# A minibinder for Cellvibrio signal peptidase I

The starting design is a 91-residue minibinder that lays its fifth strand alongside a strand of the target, signal peptidase I from Cellvibrio.

Target: MAPTINVGDTVIVNKHIYRDTIKGKPDSNQPRRGDIIAFNPPHQPNTVYLKRVIGIPGDVIHFTDKQLTINNKPVETKKLNDALFSETLNDTTYQVQYLNEENLYRDIKVTTPVDHYFVMGDNRDNSLDSREWGFVPKEKLIGKTTIVF

Starting design: QKIKKYKLENIENLKDSDVLIVKAYDEDGEVALEIEFDDNGDMTVYLEKDISDEEIVDIFERVYEIFKKYMPKKVVKEFKKKIDKFKKLIQ

Modelled complex:
Amino acid sequence: MAPTINVGDTVIVNKHIYRDTIKGKPDSNQPRRGDIIAFNPPHQPNTVYLKRVIGIPGDVIHFTDKQLTINNKPVETKKLNDALFSETLNDTTYQVQYLNEENLYRDIKVTTPVDHYFVMGDNRDNSLDSREWGFVPKEKLIGKTTIVF
Amino acid sequence: QKIKKYKLENIENLKDSDVLIVKAYDEDGEVALEIEFDDNGDMTVYLEKDISDEEIVDIFERVYEIFKKYMPKKVVKEFKKKIDKFKKLIQ
Repeated sequence: MAPTINVGDTVIVNKHIYRDTIKGKPDSNQPRRGDIIAFNPPHQPNTVYLKRVIGIPGDVIHFTDKQLTINNKPVETKKLNDALFSETLNDTTYQVQYLNEENLYRDIKVTTPVDHYFVMGDNRDNSLDSREWGFVPKEKLIGKTTIVF
Repeated sequence: QKIKKYKLENIENLKDSDVLIVKAYDEDGEVALEIEFDDNGDMTVYLEKDISDEEIVDIFERVYEIFKKYMPKKVVKEFKKKIDKFKKLIQ
């Protein structure tokens, strides 16, 4: 999650904010695009990952040449320098990092299933996320990362 | 009272563990806050319940006083740095 969350940073994870969603209750508080969630990834069920929610259920996600598009609407993206871009998603502005000039990561187009989330690291070219292992089921959610210090 | 007081897990029993986890319990005996330290010494705080920033600070300071008694000086110093950083953030 660099540069948003760096090695040695402390995070506060709110585990109760999504609890009703995990239980399947209607009108529950659900992850939004731009939230940083803590979860157990499907390929490593005993490990906690932190990733940013890019797609919520039903979202069509395109990612091509450092450009993110959700439901045919390009995500506002600004180049800050050679390694950093800003993205704005659901009124949240954050920085994303591309350290490698040649990224072998393929173009993607996926639809986020019901009760699943598509997530990406802010460290875009050094993140093992939904681009590689797929979607986060709602029952694997732990909570929302609310404070970094 | 302005802030709730939480009961801390007995930290002296955890010092022999490979993984350090500190739990703070509410008056009903349920976990309200958990502090976890990974293999690299990185800290994650899990909120099981609504807890104010002032209540989090109180828990951190009480944990610090216990850490001074039982933990290596390096661990105590790093934890103090993290507490001070959080306190500055929420001012």

Binder V45 and L47 make backbone hydrogen bonds with target V11, V13 and K15. In the following loop, binder E48 forms salt bridges with target K15 and R19, while F86, on the binder's second helix, rests against target I12 and F149.

All structures here are computed, and every effect on binding is a prediction drawn from them, not a measurement. Each mutant is built on the template, the best design so far, and compared with it. Residues belong to the binder unless marked as the target's.

## The paired strand and the loop beyond it

Problem: What happens to binding in the L47->E + F86->V mutant?

Solution: It is predicted to fall sharply, so the template stays. In the template, L47 on the strand and F86 on the helix both cover target I12. The mutant cannot be placed reliably, so its contacts are unknown. A charge and a smaller side chain plausibly suit this hydrophobic patch poorly.

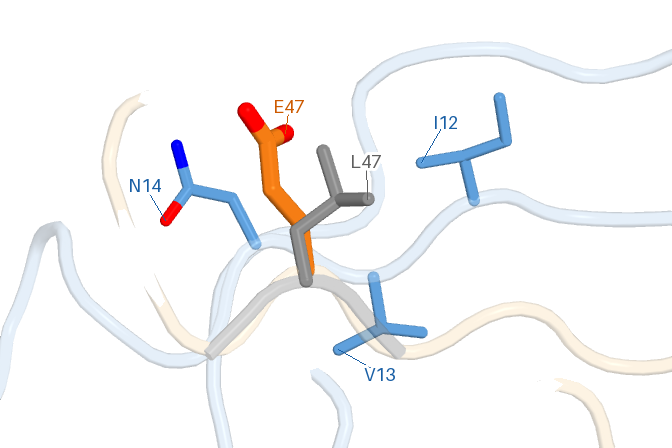
L47->E beside target I12, V13 and N14, with the old side chain gray, the new one orange and target residues blue. The close-ups each come from a single predicted structure, whose polar contacts are dashed; the discussion ignores those that don't recur across predictions.

Problem: Assume E48->D + D50->S is introduced. Is binding predicted to drop?

Solution: Yes, it is predicted to drop, and neither replacement is kept. The shorter D48 still pairs with target K15 but loses both the salt bridge and the backbone hydrogen bond to target R19. S50 trades packing against target H16 for a backbone hydrogen bond. New links from E34 to target K15 and from K49 to target H16 apparently do not compensate.

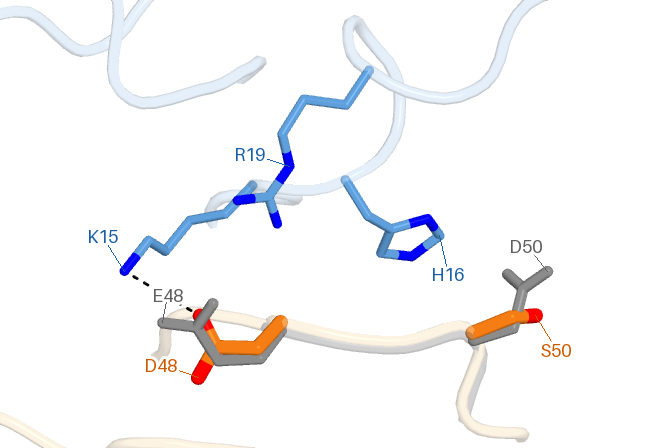
E48->D + D50->S with target K15, H16 and R19.

Problem: Would the D42->N + E48->R mutant outcompete the template for the target?

Solution: No, it is predicted to lose, and it is set aside. Position 42, early in the strand, only grazes the target before and after. R48 gives up both salt bridges and puts a positive charge near target K15, making repulsion a likely contributor.

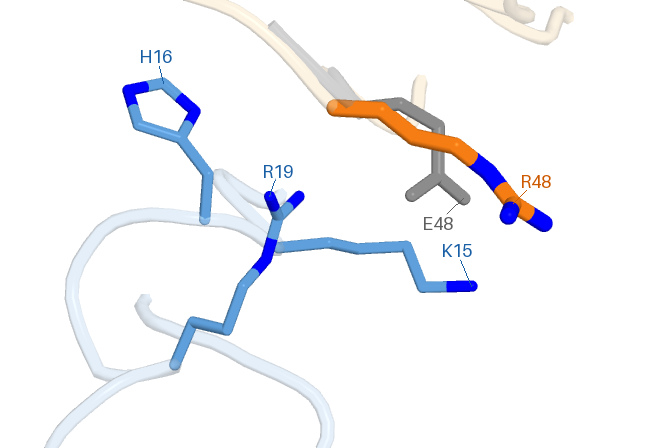
E48->R with target K15, H16 and R19.

## In and around the second helix

Problem: Would one anticipate the M71->L + F79->L mutant to bind less well than the template?

Solution: No, comparable binding is expected, and the template stands. Neither loop position 71 nor helix position 79 makes lasting contact with the target, before or after, and both remain hydrophobic.

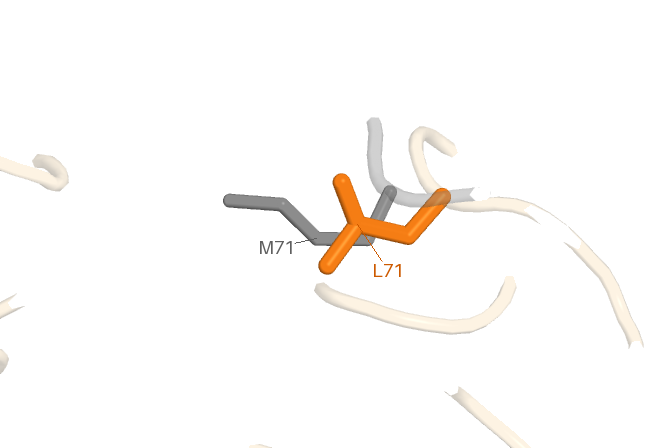
M71->L, with no target residue near enough to draw.

Problem: What happens to binding with D42->N + F86->Y?

Solution: It is predicted to stay put, so the template is unchanged. N42 only brushes target G8, and K49 gains a backbone hydrogen bond to target H16. Y86 lies against target I12 and F149 as phenylalanine does, suggesting that the site accepts either ring.

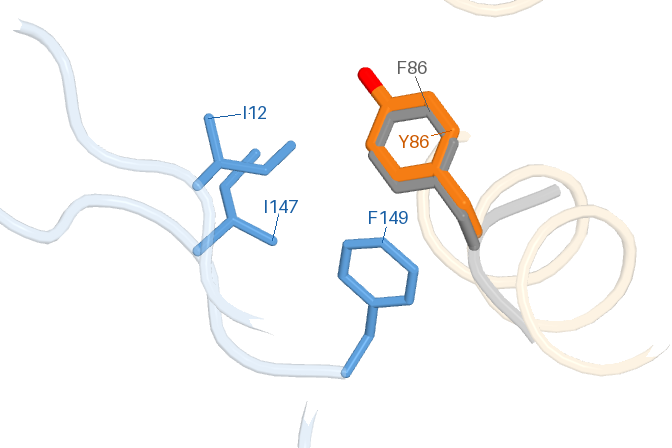
F86->Y with target I12, I147 and F149.

## Side chains along the paired strand

Problem: Assume V45->F + K49->A is introduced. Is binding predicted to drop?

Solution: Yes, a steep drop is predicted, and the mutant is discarded. In the template, V45 sits against target I12, while K49 in the loop only skims target H16. No dependable bound structure emerges for the mutant. One possibility is that the bulky ring crowds the strand pairing.

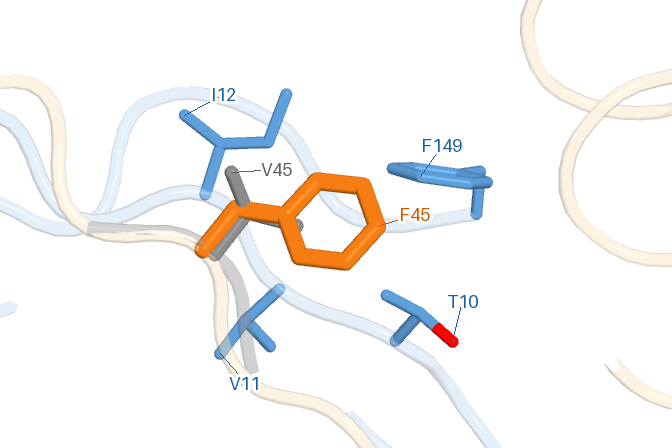
V45->F with target T10, V11, I12 and F149.

Problem: Would the V45->M + L47->H mutant outcompete the template?

Solution: No, it is predicted to lose by a wide margin, so the template stays. Both positions keep their backbone bonds, and M45 reaches target F149 as well as I12, but H47 leaves target I12 for N14. The loop loses E48's backbone bond to target R19 and D50's packing against target H16. A less well covered hydrophobic patch and a loosened loop may outweigh new contacts made by D42, M43 and L89.

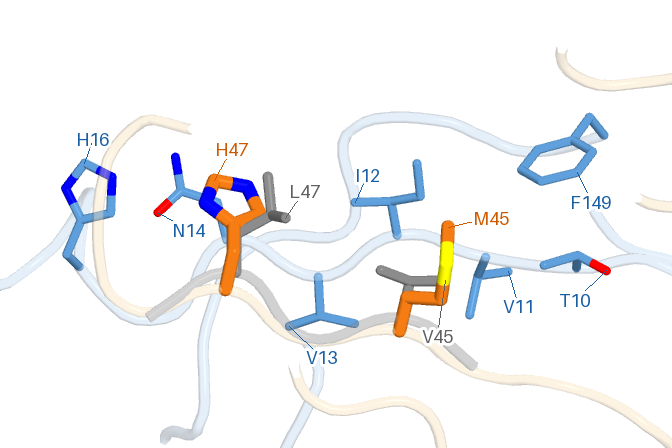
V45->M + L47->H with the target strand from T10 to N14, plus target H16 and F149.

Problem: Would one anticipate weaker binding from V45->F + K82->V?

Solution: Yes, much weaker binding is expected, and neither replacement is kept. The mutant has no trustworthy placement on the target. Valine cannot supply the side-chain hydrogen bonds that K82, on the second helix, makes to target T10 and the backbone of target G8. Crowding by F45 is again a suspect, although it is not tested alone.

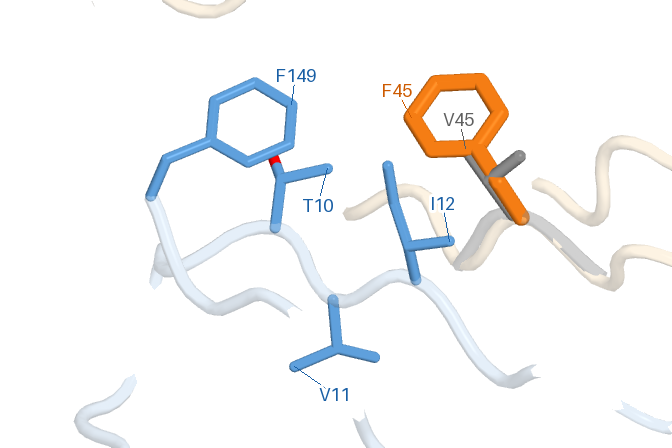
V45->F beside target T10, V11, I12 and F149.

Problem: What happens to binding in the Y46->F + F86->A mutant?

Solution: It is predicted to go far down, leaving the template in place. The modelled complex is too uncertain to give contacts. F46 retains the ring that Y46 sets against target V13, K15 and I142, whereas A86 removes the ring covering target I12 and F149. Chemistry points to the latter loss, but the two effects cannot be separated.

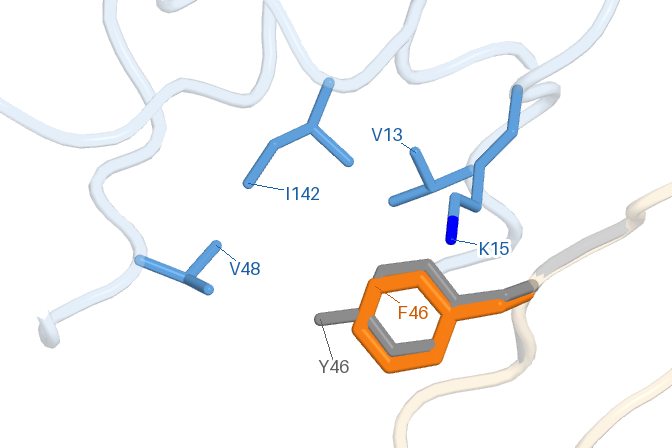
Y46->F with target V13, K15, V48 and I142.

## The ends of the strand and their surroundings

Problem: Assume N13->Y + G41->N is introduced. Is binding predicted to drop?

Solution: No, it is predicted to rise, and this mutant becomes the template. Neither position 13, in the second strand, nor position 41, at the start of the fifth, holds a contact with the target before or after. K49 gains a backbone hydrogen bond to target H16, but that bond also appears in mutants that do not improve. The contacts do not explain this gain.

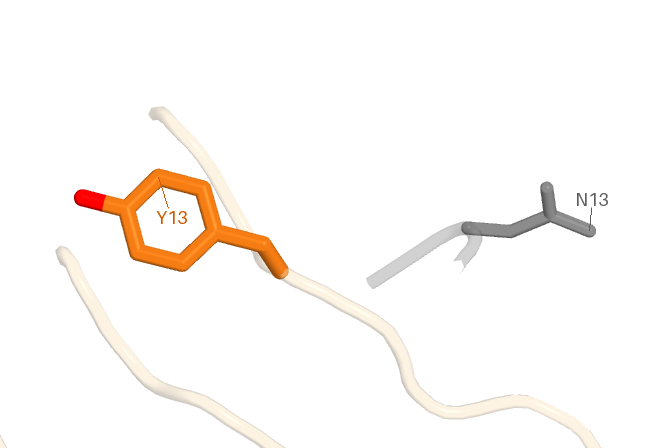
N13->Y, with the old binder overlaid on the new pose and no target residue near enough to draw.

Problem: Would the D42->N + D50->P mutant outcompete the template?

Solution: Yes, it is predicted to, and it becomes the new template. Where D42 only grazes target G8, N42 hydrogen-bonds to its backbone. M43 adds backbone bonds with target D9 and V11, and L89 meets target F149. P50 still rests on target H16, although the backbone bonds to that residue from positions 49 and 50 are lost, as is F86's contact with target I147.

Longer strand pairing and a stiffer loop may explain the gain. N42 brings no improvement in its earlier pairings, so it cannot take the credit alone.

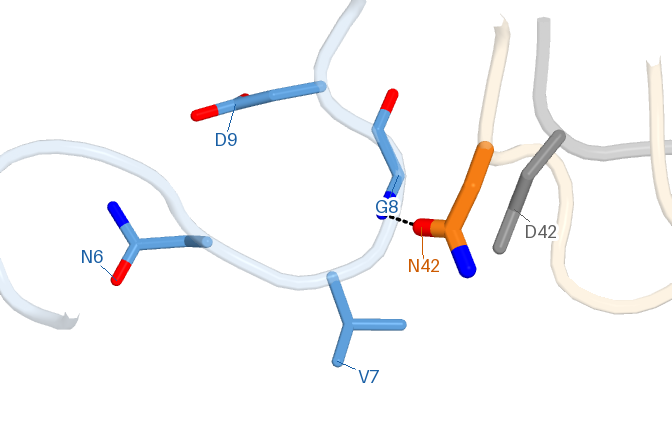
D42->N with target N6, V7, G8 and D9.

Problem: Would one anticipate the E48->R + F86->W mutant to bind less well than the template?

Solution: Yes, weaker binding is expected, and the template stands. W86 keeps the contacts with target I12 and F149 and adds target I147. R48 again replaces attraction to target K15 and R19 with a like charge beside target K15, the more probable cause.

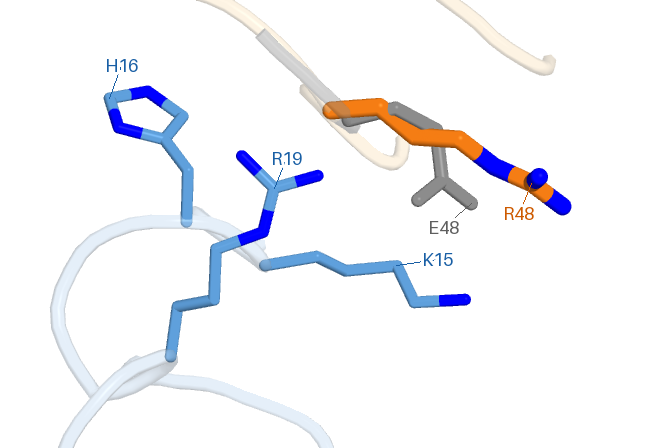
E48->R beside target K15, H16 and R19.

## Across the strand, loops and helices

Problem: What happens to binding with N40->S + Y46->W?

Solution: It is predicted to stay level, and neither replacement is carried forward. Loop position 40 skims target V7 and G8 either way. W46 keeps tyrosine's contacts with target V13, K15 and I142 and also reaches target A38 and V48. Touching more of the target does not necessarily improve a design.

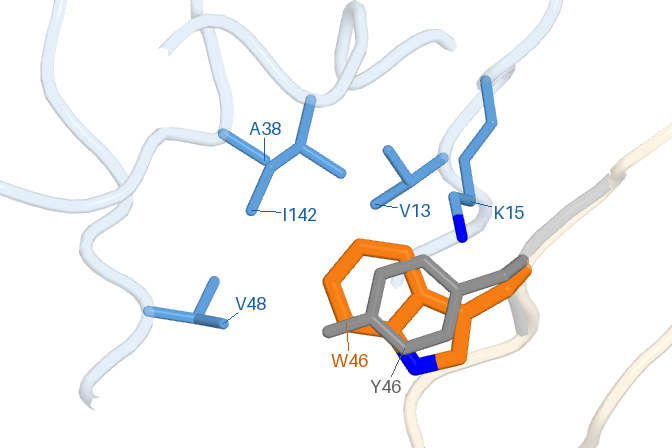
Y46->W with target V13, K15, A38, V48 and I142.

Problem: Assume E54->L + V57->A is introduced. Is binding predicted to drop?

Solution: No, it is predicted to hold about steady, so the template is unchanged. Both positions lie in the first helix, and neither the old nor the new side chains make sustained contact with the target.

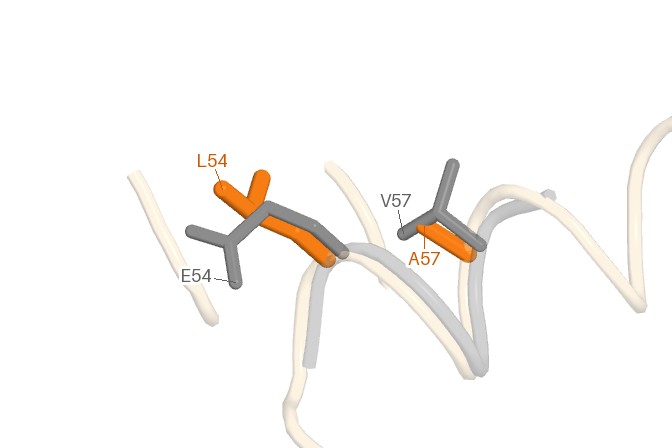
E54->L + V57->A, with no target residue near enough to draw.

Problem: Would the E48->D + K85->L mutant outcompete the template?

Solution: Plausibly not; they are predicted to be evenly matched, and the template stays. On the second helix, L85 leans on target F149 as K85 does. D48 loses the salt bridge to target R19 but this time keeps the backbone bond to it, along with the salt bridge to target K15. A shorter acid thus seems tolerable in this setting.

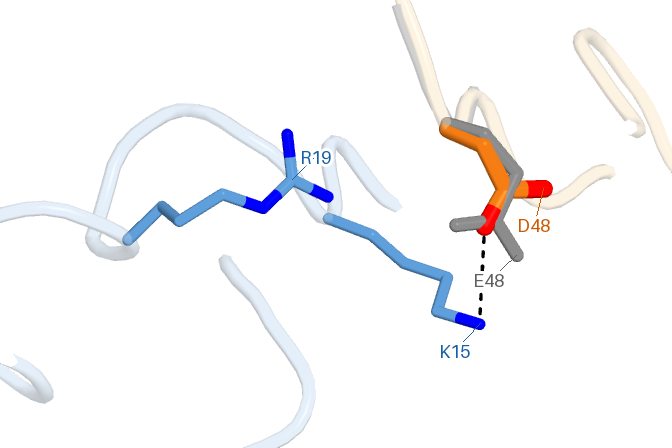
E48->D with target K15 and R19.

Problem: Would one anticipate weaker binding from L47->F + F86->I?

Solution: Yes, far weaker binding is expected, and the mutant is set aside. F47 keeps leucine's backbone bonds and its contact with target I12, but I86 loses target I12 and touches only target F149. T44 also parts from target V11, and Y46 from target I142. More bulk on the strand and less on the helix may shift how the binder sits.

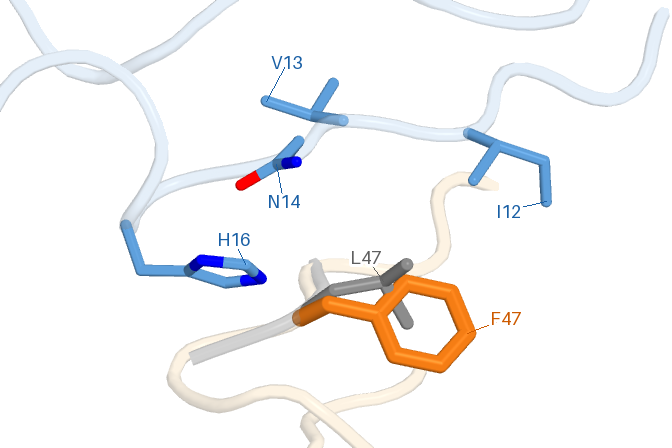
L47->F with target I12, V13, N14 and H16.

## The whole interface

The best design carries N13->Y + G41->N + D42->N + D50->P. It is predicted to bind far better than the starting design, and its interface is modelled with confidence.

Final design: QKIKKYKLENIEYLKDSDVLIVKAYDEDGEVALEIEFDDNNNMTVYLEKPISDEEIVDIFERVYEIFKKYMPKKVVKEFKKKIDKFKKLIQ

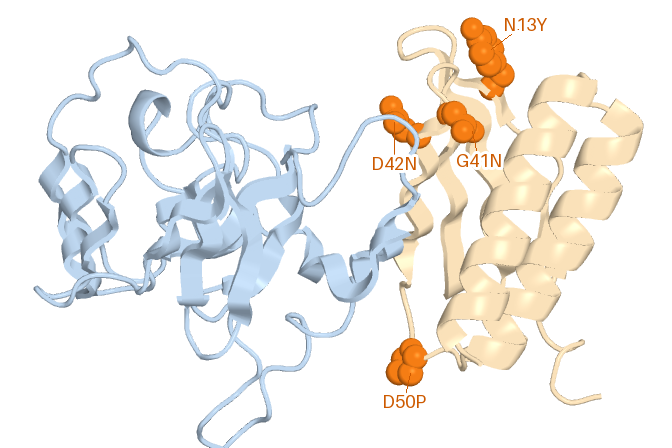
The final complex, with the target pale blue, the binder pale orange and side chains that differ from the start as orange spheres.

The predictions favor a binder strand that pairs with the target through the backbones of M43, V45 and L47. Around it, they favor covering target I12 and F149 with moderately sized aliphatic side chains at 45 and 47 and an aromatic ring at 86, supported by K85 and L89. Position 46 accepts tyrosine or tryptophan.

At the edges, they favor an acid at 48 facing target K15 and R19, and hydrogen-bond donors at 42 and 82 near target G8. N42 is favored together with P50, and Y13 together with N41, though the latter pair has no evident role in contact.

Because the replacements come in pairs, the warnings are inferences. The predictions argue against a positive charge at 48, larger side chains at 45, polar or aromatic ones at 47, and smaller, nonaromatic ones at 86.